Scientist: What are we binding, and from what starting point? I have the target as 3-oxoacyl-[acyl-carrier-protein] reductase from Opisthokonta, an enzyme family known for its role in fatty acid synthesis, though this sequence may be only one domain of it. The binder is an antibody Fv.
Target: MSRNALVTGAARSIGRAIALRLARDGLNVAVNDIKASTSGLNKVQQEIEKMGRKSVAITADVSFNKAVETMMQSAAK
Starting binder: VH: EVQLQESGPSLVKPSQTLSLTCSVTGDSSSEDFVSWIRKFPGNKLEYMGYIFSEDITLYHPSLKSRISITRDTSKNQYYLQLNSVTTEDTATYYCASWSGSVWGAGTTVTVSS VL: DIVLTQSPATLSVTPGDSVSLSCRASQSIDNTLHWYQQKSHESPRLLIKYATELLSGIPSRFSGSGSGTDFTLSINSVETEDFGMYFCQQRDGPPYTFGGGTKLEIK

A model of the two together, with the target as the first chain:
Amino acid sequence: MSRNALVTGAARSIGRAIALRLARDGLNVAVNDIKASTSGLNKVQQEIEKMGRKSVAITADVSFNKAVETMMQSAAK
Amino acid sequence: EVQLQESGPSLVKPSQTLSLTCSVTGDSSSEDFVSWIRKFPGNKLEYMGYIFSEDITLYHPSLKSRISITRDTSKNQYYLQLNSVTTEDTATYYCASWSGSVWGAGTTVTVSS
Amino acid sequence: DIVLTQSPATLSVTPGDSVSLSCRASQSIDNTLHWYQQKSHESPRLLIKYATELLSGIPSRFSGSGSGTDFTLSINSVETEDFGMYFCQQRDGPPYTFGGGTKLEIK
Repeated sequence: MSRNALVTGAARSIGRAIALRLARDGLNVAVNDIKASTSGLNKVQQEIEKMGRKSVAITADVSFNKAVETMMQSAAK
Repeated sequence: EVQLQESGPSLVKPSQTLSLTCSVTGDSSSEDFVSWIRKFPGNKLEYMGYIFSEDITLYHPSLKSRISITRDTSKNQYYLQLNSVTTEDTATYYCASWSGSVWGAGTTVTVSS
Repeated sequence: DIVLTQSPATLSVTPGDSVSLSCRASQSIDNTLHWYQQKSHESPRLLIKYATELLSGIPSRFSGSGSGTDFTLSINSVETEDFGMYFCQQRDGPPYTFGGGTKLEIK
């Protein structure tokens, strides 16, 4: 059974390491960062896919649904 | 191997809601999300959106006010709902795996009085 | 929105010819460019992901190159089953967009 995770600040550093570790542990991982980090975020998404897990790259964009907005607000607390 | 198949009405009247189902068969344990894409007359493709989980969806900005993509994990089905359709929504509708490696056969929907 | 411009719109060739199809992005999309084939009355088929990665089961006569804004799909020695439409798609950022397509047809 696949579980899904969301990692914020995932384009680099600690966030990247967490996202890759969760994927290695068998989770599908949505990765989020600011729009300026799009290139790095897309690379993390591709690394997760190479592990055989599913991923999406989500930037801070008004087109996101409310559930994603809520998770980002909770993480900021 | 995963297989996808769209189903739903082939004719919808203007102002009504278009509702389509994507049924997933095969190795469904590995398929967590689906994309919806449509092809207009004249060979123009539009990526409508995806669902990654019940909490994470992405919609094309021009459709955001009238589109909903949902799933029923117990049935291995994904749903597209498009409200308030016009003749400009006439297209062939596809569901596909996130990677785009597997597509349904497509279903043609005409919006007409 | 990121616009993908494909050229030429139509390419007429004889089986055995080698061809190149162009996709140009309106801004850099790094390597997030994917190529699809669609034959008449069929669903799209993913050929190449991330500009250069050939999918399993796709003949080696297909290859992709490029990064940034300029991308090329090459077919060495076109076969009769290769005729149809070819689309590029970017997934650098939403909304994800497709090019207008190139029709590969028999001369």
Where is the site?

Colleague: It combines a helix face, from Thr38 to Glu49, with neighbouring strands around Asn4, Leu6, Asn28 to Ala30 and Ser55 to Ile58. Loop residues Met1, Ser2, Arg53 and Lys54 complete it. The light chain mostly faces the helix, and the heavy chain covers the strands and loops. Numbers simply run along each chain as shown. All structures and outcomes here are computed, not measured; every verdict on binding is a prediction drawn from a modelled interface.

Scientist: And how does the starting design hold on?

Colleague: Heavy-chain Phe33, Tyr50, Phe52 and Trp98 pack around target Val56, and heavy-chain Glu31 forms a salt bridge with target Lys54. On the light chain, Asp30 hydrogen-bonds to target Ser39, Asn31 to Gln46, and Tyr50 to Glu49.

Scientist: The first trial is light-chain Y96V, in CDR-L3. What does it do?

Colleague: It is predicted to weaken binding, so the starting design stays the baseline. Tyr96 makes only a light contact with target Ala57, and the model cannot place Val96 with confidence. Valine is smaller and has no aromatic ring, which may leave this edge less well filled.

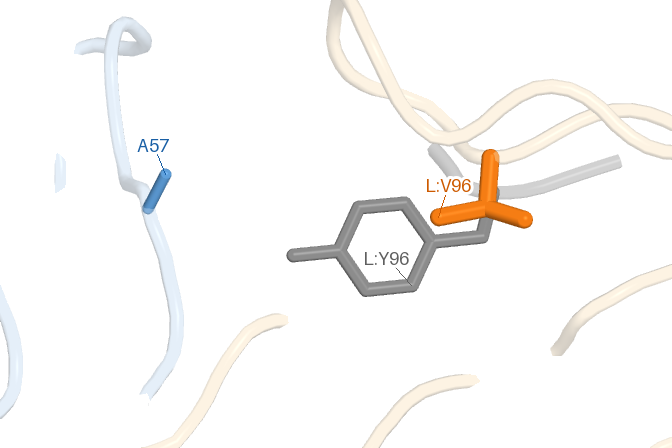
Light-chain Y96V beside target Ala57, with the old side chain in gray, the new one in orange and the target in blue. Dashes in these pictures mark polar contacts in a single prediction; the text goes by what most predictions agree on, which may be fewer bonds.

Scientist: Now light-chain D92F, also in CDR-L3. Asp92 hydrogen-bonds to target Asn42 through both its backbone and its side chain. What happens with phenylalanine?

Colleague: This swap ranks better and becomes the baseline. Phe92 keeps the backbone bond to Asn42, gives up the side-chain one, and packs against target Thr38. The likely gain is the broad aromatic surface laid on the helix.

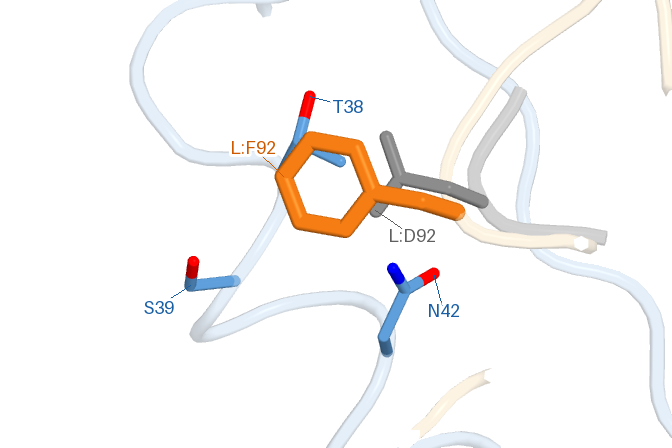
Light-chain D92F, with target Thr38, Ser39 and Asn42.

Scientist: What about two arginines on the light chain, D30R + P94R?

Colleague: The pair scores far below the baseline, which stays put. Asp30 loses its hydrogen bond to target Ser39, and Pro94 its slight touch on Val62; neither arginine settles into a confident position. Losing the Ser39 bond probably hurts, but the trial cannot divide the blame.

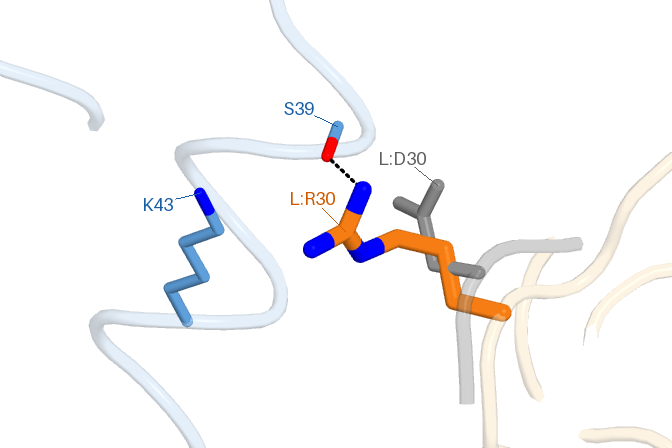
Light-chain D30R, with target Ser39 and Lys43.

Scientist: Next, one swap on each chain: heavy-chain E31D + light-chain R91K. Both keep their charge. Does the pair matter?

Colleague: It is predicted to strengthen binding, and both swaps are carried forward. Heavy-chain Asp31 is shorter than Glu31 and now hydrogen-bonds to target Ser2, while neighbouring heavy-chain Asp32 takes over the salt bridge to Lys54. Light-chain Lys91 grazes Asn42 much as Arg91 did. The visible changes are on the heavy chain, but the swaps were not tested apart.

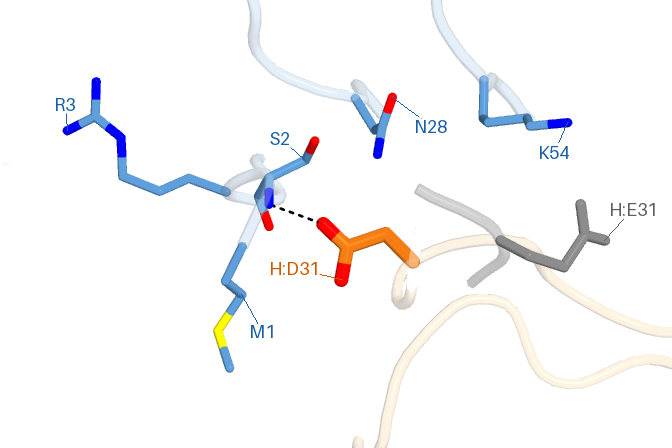
Heavy-chain E31D, with target Met1, Ser2, Arg3, Asn28 and Lys54.

Scientist: In CDR-L1, light-chain T32N. Thr32 lightly touches target Asn42 and Gln46. Does asparagine change anything?

Colleague: Hardly: it scores level with the baseline and is not adopted. Asn32 gains a hydrogen bond to Gln46, but light-chain Asn31 already bonds to that residue, so the addition may be largely redundant.

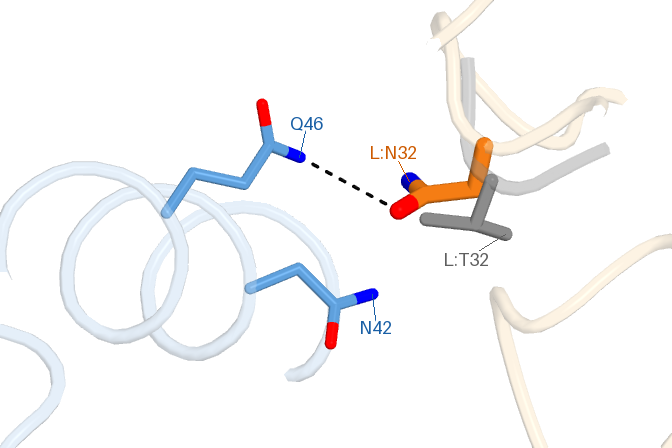
Light-chain T32N, with target Asn42 and Gln46.

Scientist: Back to light-chain position 96, this time Y96R. Is a long, charged side chain any use there?

Colleague: It ranks worse, and Tyr96 stays. Arg96 trades the light touch on target Ala57 for one on Val56. Heavy-chain Phe52 loses its packing on Asn4, although a few contacts appear elsewhere, including one from light-chain Tyr50 to Gln45. As with valine, the aromatic ring is gone, and a charge has little to gain beside such nonpolar neighbours.

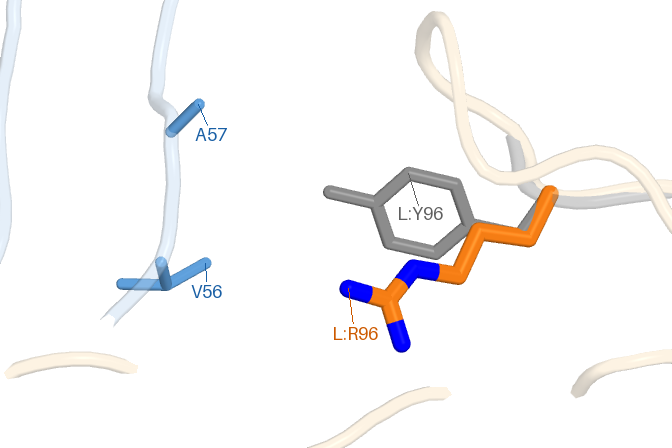
Light-chain Y96R, with target Val56 and Ala57.

Scientist: Heavy-chain S99Q, then, in CDR-H3. Ser99 has no steady contact with the target. Can glutamine find one?

Colleague: It does, yet the prediction is about even with the baseline, which stands. Gln99 hydrogen-bonds to target Glu49, while heavy-chain Asp32 loses its salt bridge to Lys54. The contacts alone don't settle why the result is flat.

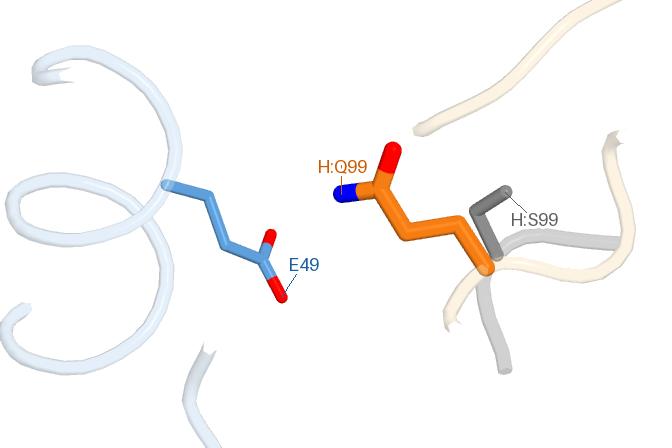
Heavy-chain S99Q, with target Glu49.

Scientist: How does heavy-chain D31M fare, putting a nonpolar side chain in CDR-H1?

Colleague: No real difference, so Asp31 remains. Met31 loses the hydrogen bond to target Ser2 and finds no steady partner, and the salt bridge from Asp32 to Lys54 goes too. Those polar contacts at the exposed loop may therefore contribute little in this version of the design.

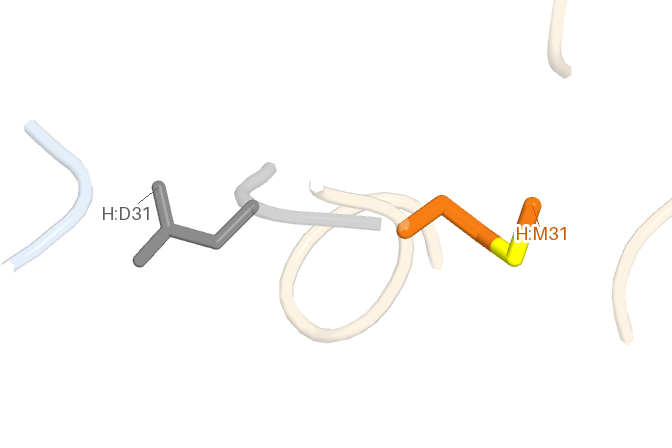
Heavy-chain D31M, the old binder laid onto the new pose, with no target residue close enough to be drawn.

Scientist: Now two tyrosines, heavy-chain I56Y + light-chain D30Y. What do they do together?

Colleague: Together they are predicted to weaken binding badly, and the baseline holds. Heavy-chain Tyr56 packs on target Leu6, Ile58, Val62 and Phe64, where Ile56 only brushed Leu6, Ala30 and Ile58. But heavy-chain Phe52 loses its packing on Asn28 and Val56. Light-chain Tyr30 packs on Ser39 instead of hydrogen-bonding to it. The larger ring at 56 may be displacing Phe52, though this pair alone cannot show which swap costs more.

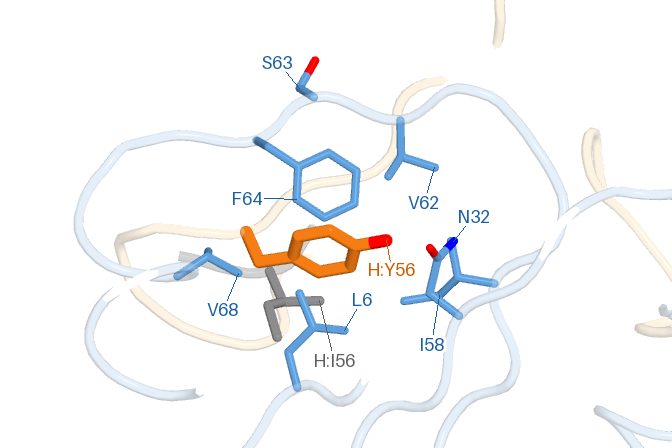
Heavy-chain I56Y, with target Leu6, Asn32, Ile58, Val62, Ser63, Phe64 and Val68.

Scientist: Then light-chain D30Y by itself should help. Where does it land?

Colleague: Below the baseline, though not as far below as the pair, so I56Y probably adds harm of its own. Again Tyr30 packs on target Ser39 without the hydrogen bond. A small polar contact seems to suit this serine better than a ring.

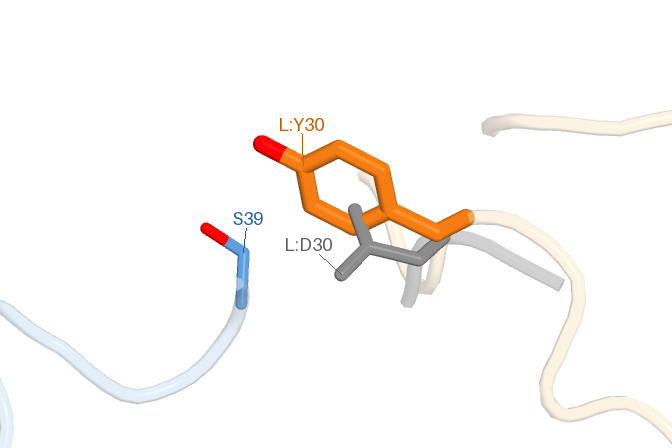
Light-chain D30Y, with target Ser39.

Scientist: Heavy-chain D31I revisits CDR-H1 with a branched nonpolar side chain. Any effect?

Colleague: Roughly none, and Asp31 is kept. The bond to target Ser2 is replaced by a backbone hydrogen bond to Lys54, and Asp32 loses its salt bridge. Heavy-chain Phe33 shifts its packing from Lys54 to Ser55. Like methionine, isoleucine suggests that this position is tolerant.

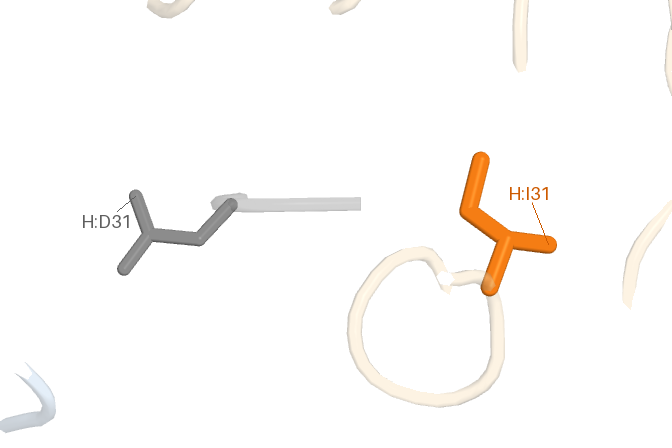
Heavy-chain D31I, the old binder laid onto the new pose, with no target residue close enough to be drawn.

Scientist: Consider heavy-chain S53I + light-chain F92E. One adds a greasy side chain, the other an acid. How do they rank?

Colleague: Worse as a pair, so neither is kept. Heavy-chain Ile53 packs on target Asn4 and Ala30, but Phe52 beside it loses Asn4 and Asn28. Light-chain Glu92 still reaches Thr38 and adds a side-chain bond to Asn42. Giving up the aromatic ring at 92 is a plausible cost, but the swaps are not separated.

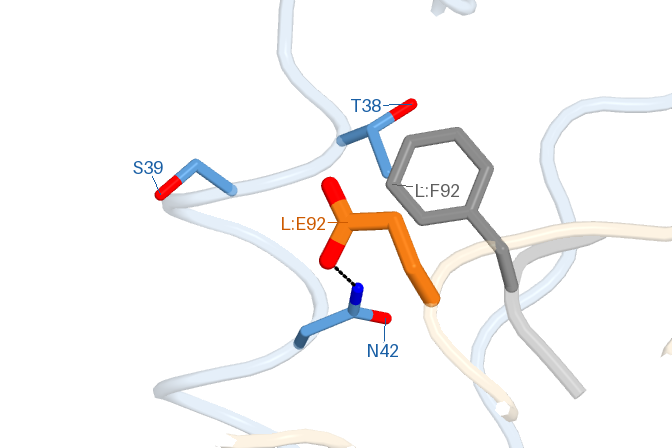
Light-chain F92E, with target Thr38, Ser39 and Asn42.

Scientist: Two light-chain side chains get smaller in D30S + Y50V. What is lost?

Colleague: A great deal: the pair scores far below the baseline. Asp30 had its bond to target Ser39, while Tyr50 packed on Gln46 and hydrogen-bonded to Glu49. Neither replacement can be placed with confidence. Valine cannot hydrogen-bond through its side chain, a likely part of the loss, but both swaps may contribute.

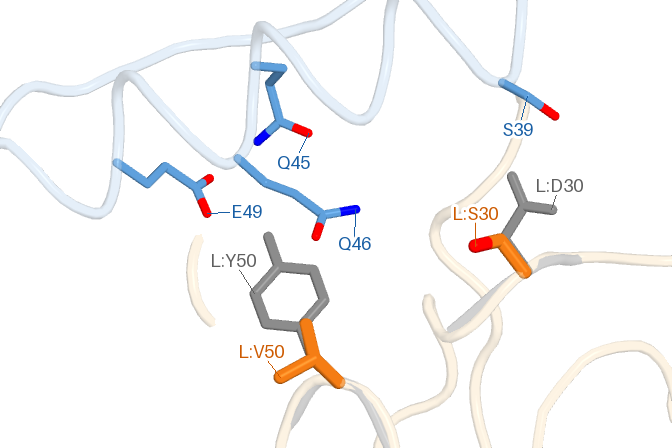
Light-chain D30S + Y50V, the variant laid onto the earlier design's pose, with target Ser39, Gln45, Gln46 and Glu49.

Scientist: And light-chain N31Y + Y50Q, which keeps a polar group at 50?

Colleague: That too is predicted to weaken binding by a wide margin; the baseline is unchanged. Gln50 hydrogen-bonds to target Gln46 but no longer to Glu49. Tyr31 gives up Asn31's bond to Gln46 and merely brushes Lys50. Polarity alone may not replace tyrosine's ring and hydroxyl, though N31Y clouds the reading.

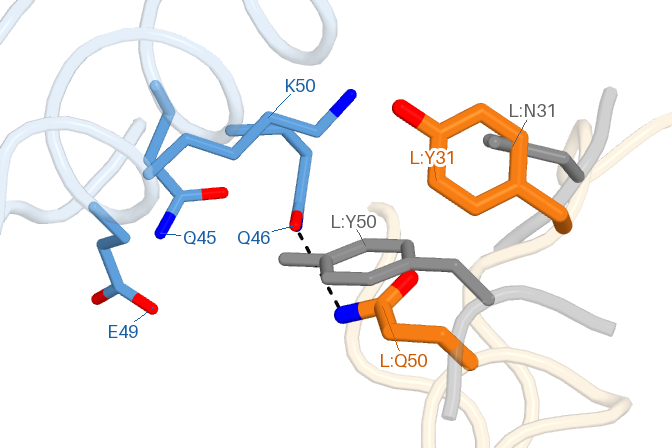
Light-chain N31Y + Y50Q, with target Gln45, Gln46, Glu49 and Lys50.

Scientist: Light-chain Y50F removes only the hydroxyl. Is the ring enough?

Colleague: Not in this model: it ranks far worse, and Tyr50 stays. Phe50 packs on target Glu49 but cannot hydrogen-bond to it. The whole pose shifts, and light-chain Asp30 and Phe92 lose their contacts with Ser39 and Thr38. With a single swap, the loss traces to the missing hydroxyl, probably because Glu49 wants a polar partner.

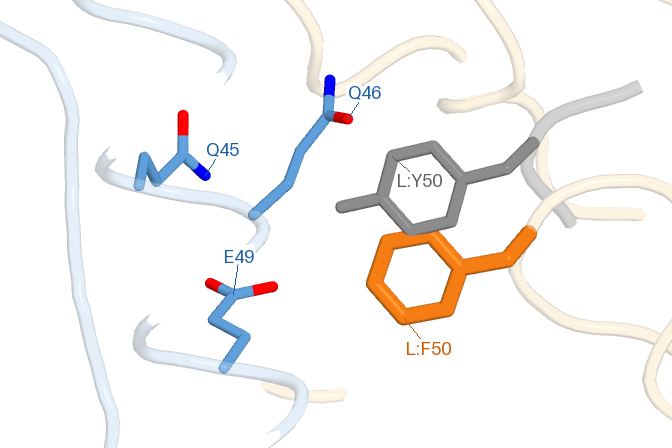
Light-chain Y50F, with target Gln45, Gln46 and Glu49.

Scientist: Heavy-chain I56Q tests a polar side chain in CDR-H2. What follows?

Colleague: A large predicted loss, leaving Ile56 in place. Its light contacts with target Leu6, Ala30 and Ile58 give way to equally light ones with Lys66, Ala67 and Val68, and heavy-chain Phe52 again loses Asn28 and Val56. A polar amide is probably a poor match for that greasy patch.

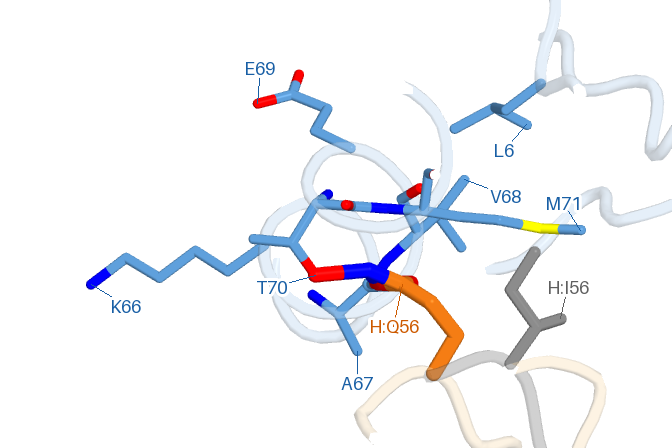
Heavy-chain I56Q, with target Leu6, Lys66, Ala67, Val68, Glu69, Thr70 and Met71.

Scientist: S99Q returns with a partner: heavy-chain D32G + S99Q. Asp32 holds the salt bridge to target Lys54. What does the pair do?

Colleague: It scores above the baseline, and both swaps are carried forward. Gln99 again hydrogen-bonds to target Glu49. Gly32 only grazes Met1, but heavy-chain Asp31 now forms a salt bridge with Arg53 and packs on Lys54, and Thr73 packs on Met1. Small, uncharged glycine may leave Asp31 freer to serve the basic loop. S99Q alone was neutral, and D32G was never tried alone, so the credit belongs to the pair.

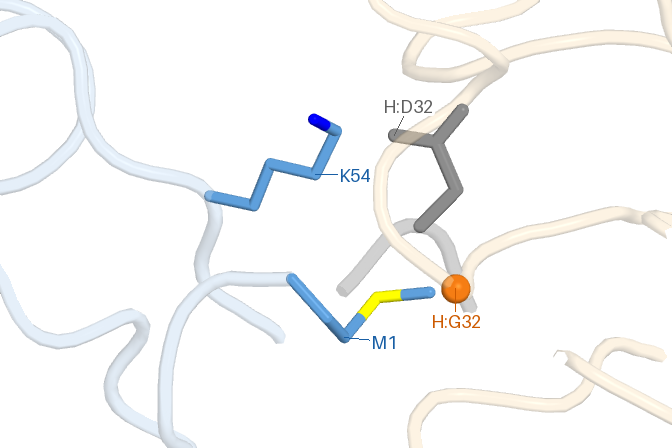
Heavy-chain D32G, with target Met1 and Lys54.

Scientist: Now heavy-chain S30R + light-chain D30N. Does this build on the new baseline?

Colleague: No, it ranks worse and is dropped. Light-chain Asn30 keeps the hydrogen bond to target Ser39. Heavy-chain Arg30 leaves Lys54 for a faint touch on Met1, and Asp31 loses its salt bridge to Arg53. Adding positive charge near a basic loop is a plausible problem, but the two swaps are not separated.

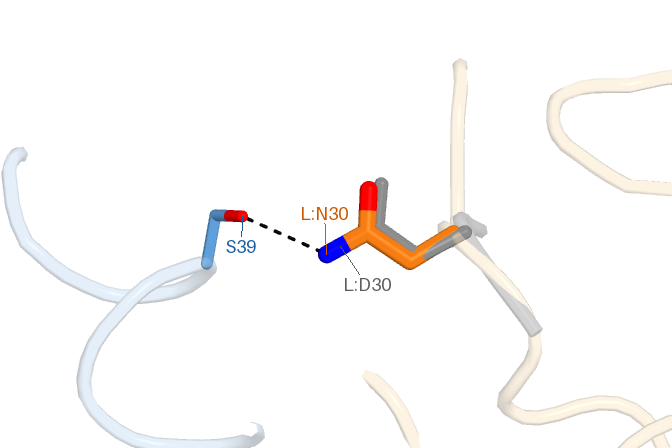
Light-chain D30N, with target Ser39.

Scientist: So which design finishes on top?

Colleague: The one carrying heavy-chain E31D, D32G and S99Q with light-chain R91K and D92F. It is predicted to bind far more strongly than the start, and its modelled interface is confident.
Final binder: VH: EVQLQESGPSLVKPSQTLSLTCSVTGDSSSDGFVSWIRKFPGNKLEYMGYIFSEDITLYHPSLKSRISITRDTSKNQYYLQLNSVTTEDTATYYCASWQGSVWGAGTTVTVSS VL: DIVLTQSPATLSVTPGDSVSLSCRASQSIDNTLHWYQQKSHESPRLLIKYATELLSGIPSRFSGSGSGTDFTLSINSVETEDFGMYFCQQKFGPPYTFGGGTKLEIK

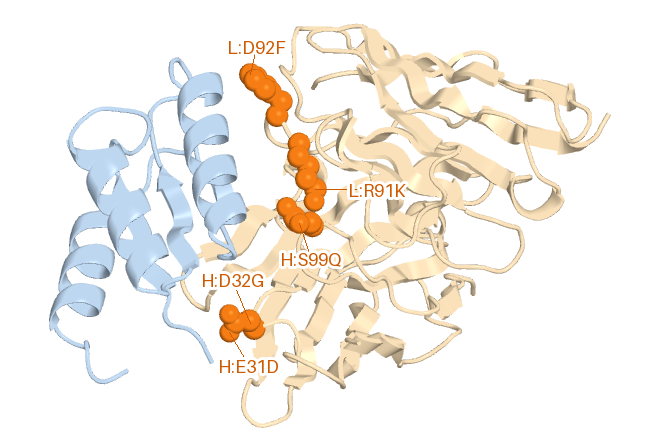
The whole final complex, target in pale blue and binder in pale orange, with side chains that differ from the start as orange spheres.

Scientist: What does this target want from a binder?

Colleague: On the helix, the predictions favor tyrosine at light-chain 50, with both ring and hydroxyl, since every replacement falls far behind and Y50F does so alone. Light-chain 92 favors phenylalanine over aspartate; glutamate also falls short, though only alongside S53I. At light-chain 30, keep a small polar partner for Ser39 and avoid tyrosine. Aspartate is the safest choice, as asparagine keeps the bond but was tried only with S30R. Light-chain 96 favors tyrosine over valine or arginine.

Over the strands, heavy-chain Phe33, Phe52 and Trp98 supply the greasy packing, though none was varied. Keep isoleucine at heavy-chain 56: glutamine is costly there, and tyrosine probably is too. Near Arg53 and Lys54, an acid at heavy-chain 31 makes good contacts, yet methionine and isoleucine scored level with it while Asp32 was present. Glycine at 32 with glutamine at 99 is favored as a pair, and extra positive charge beside that loop looks unwise, if unproven.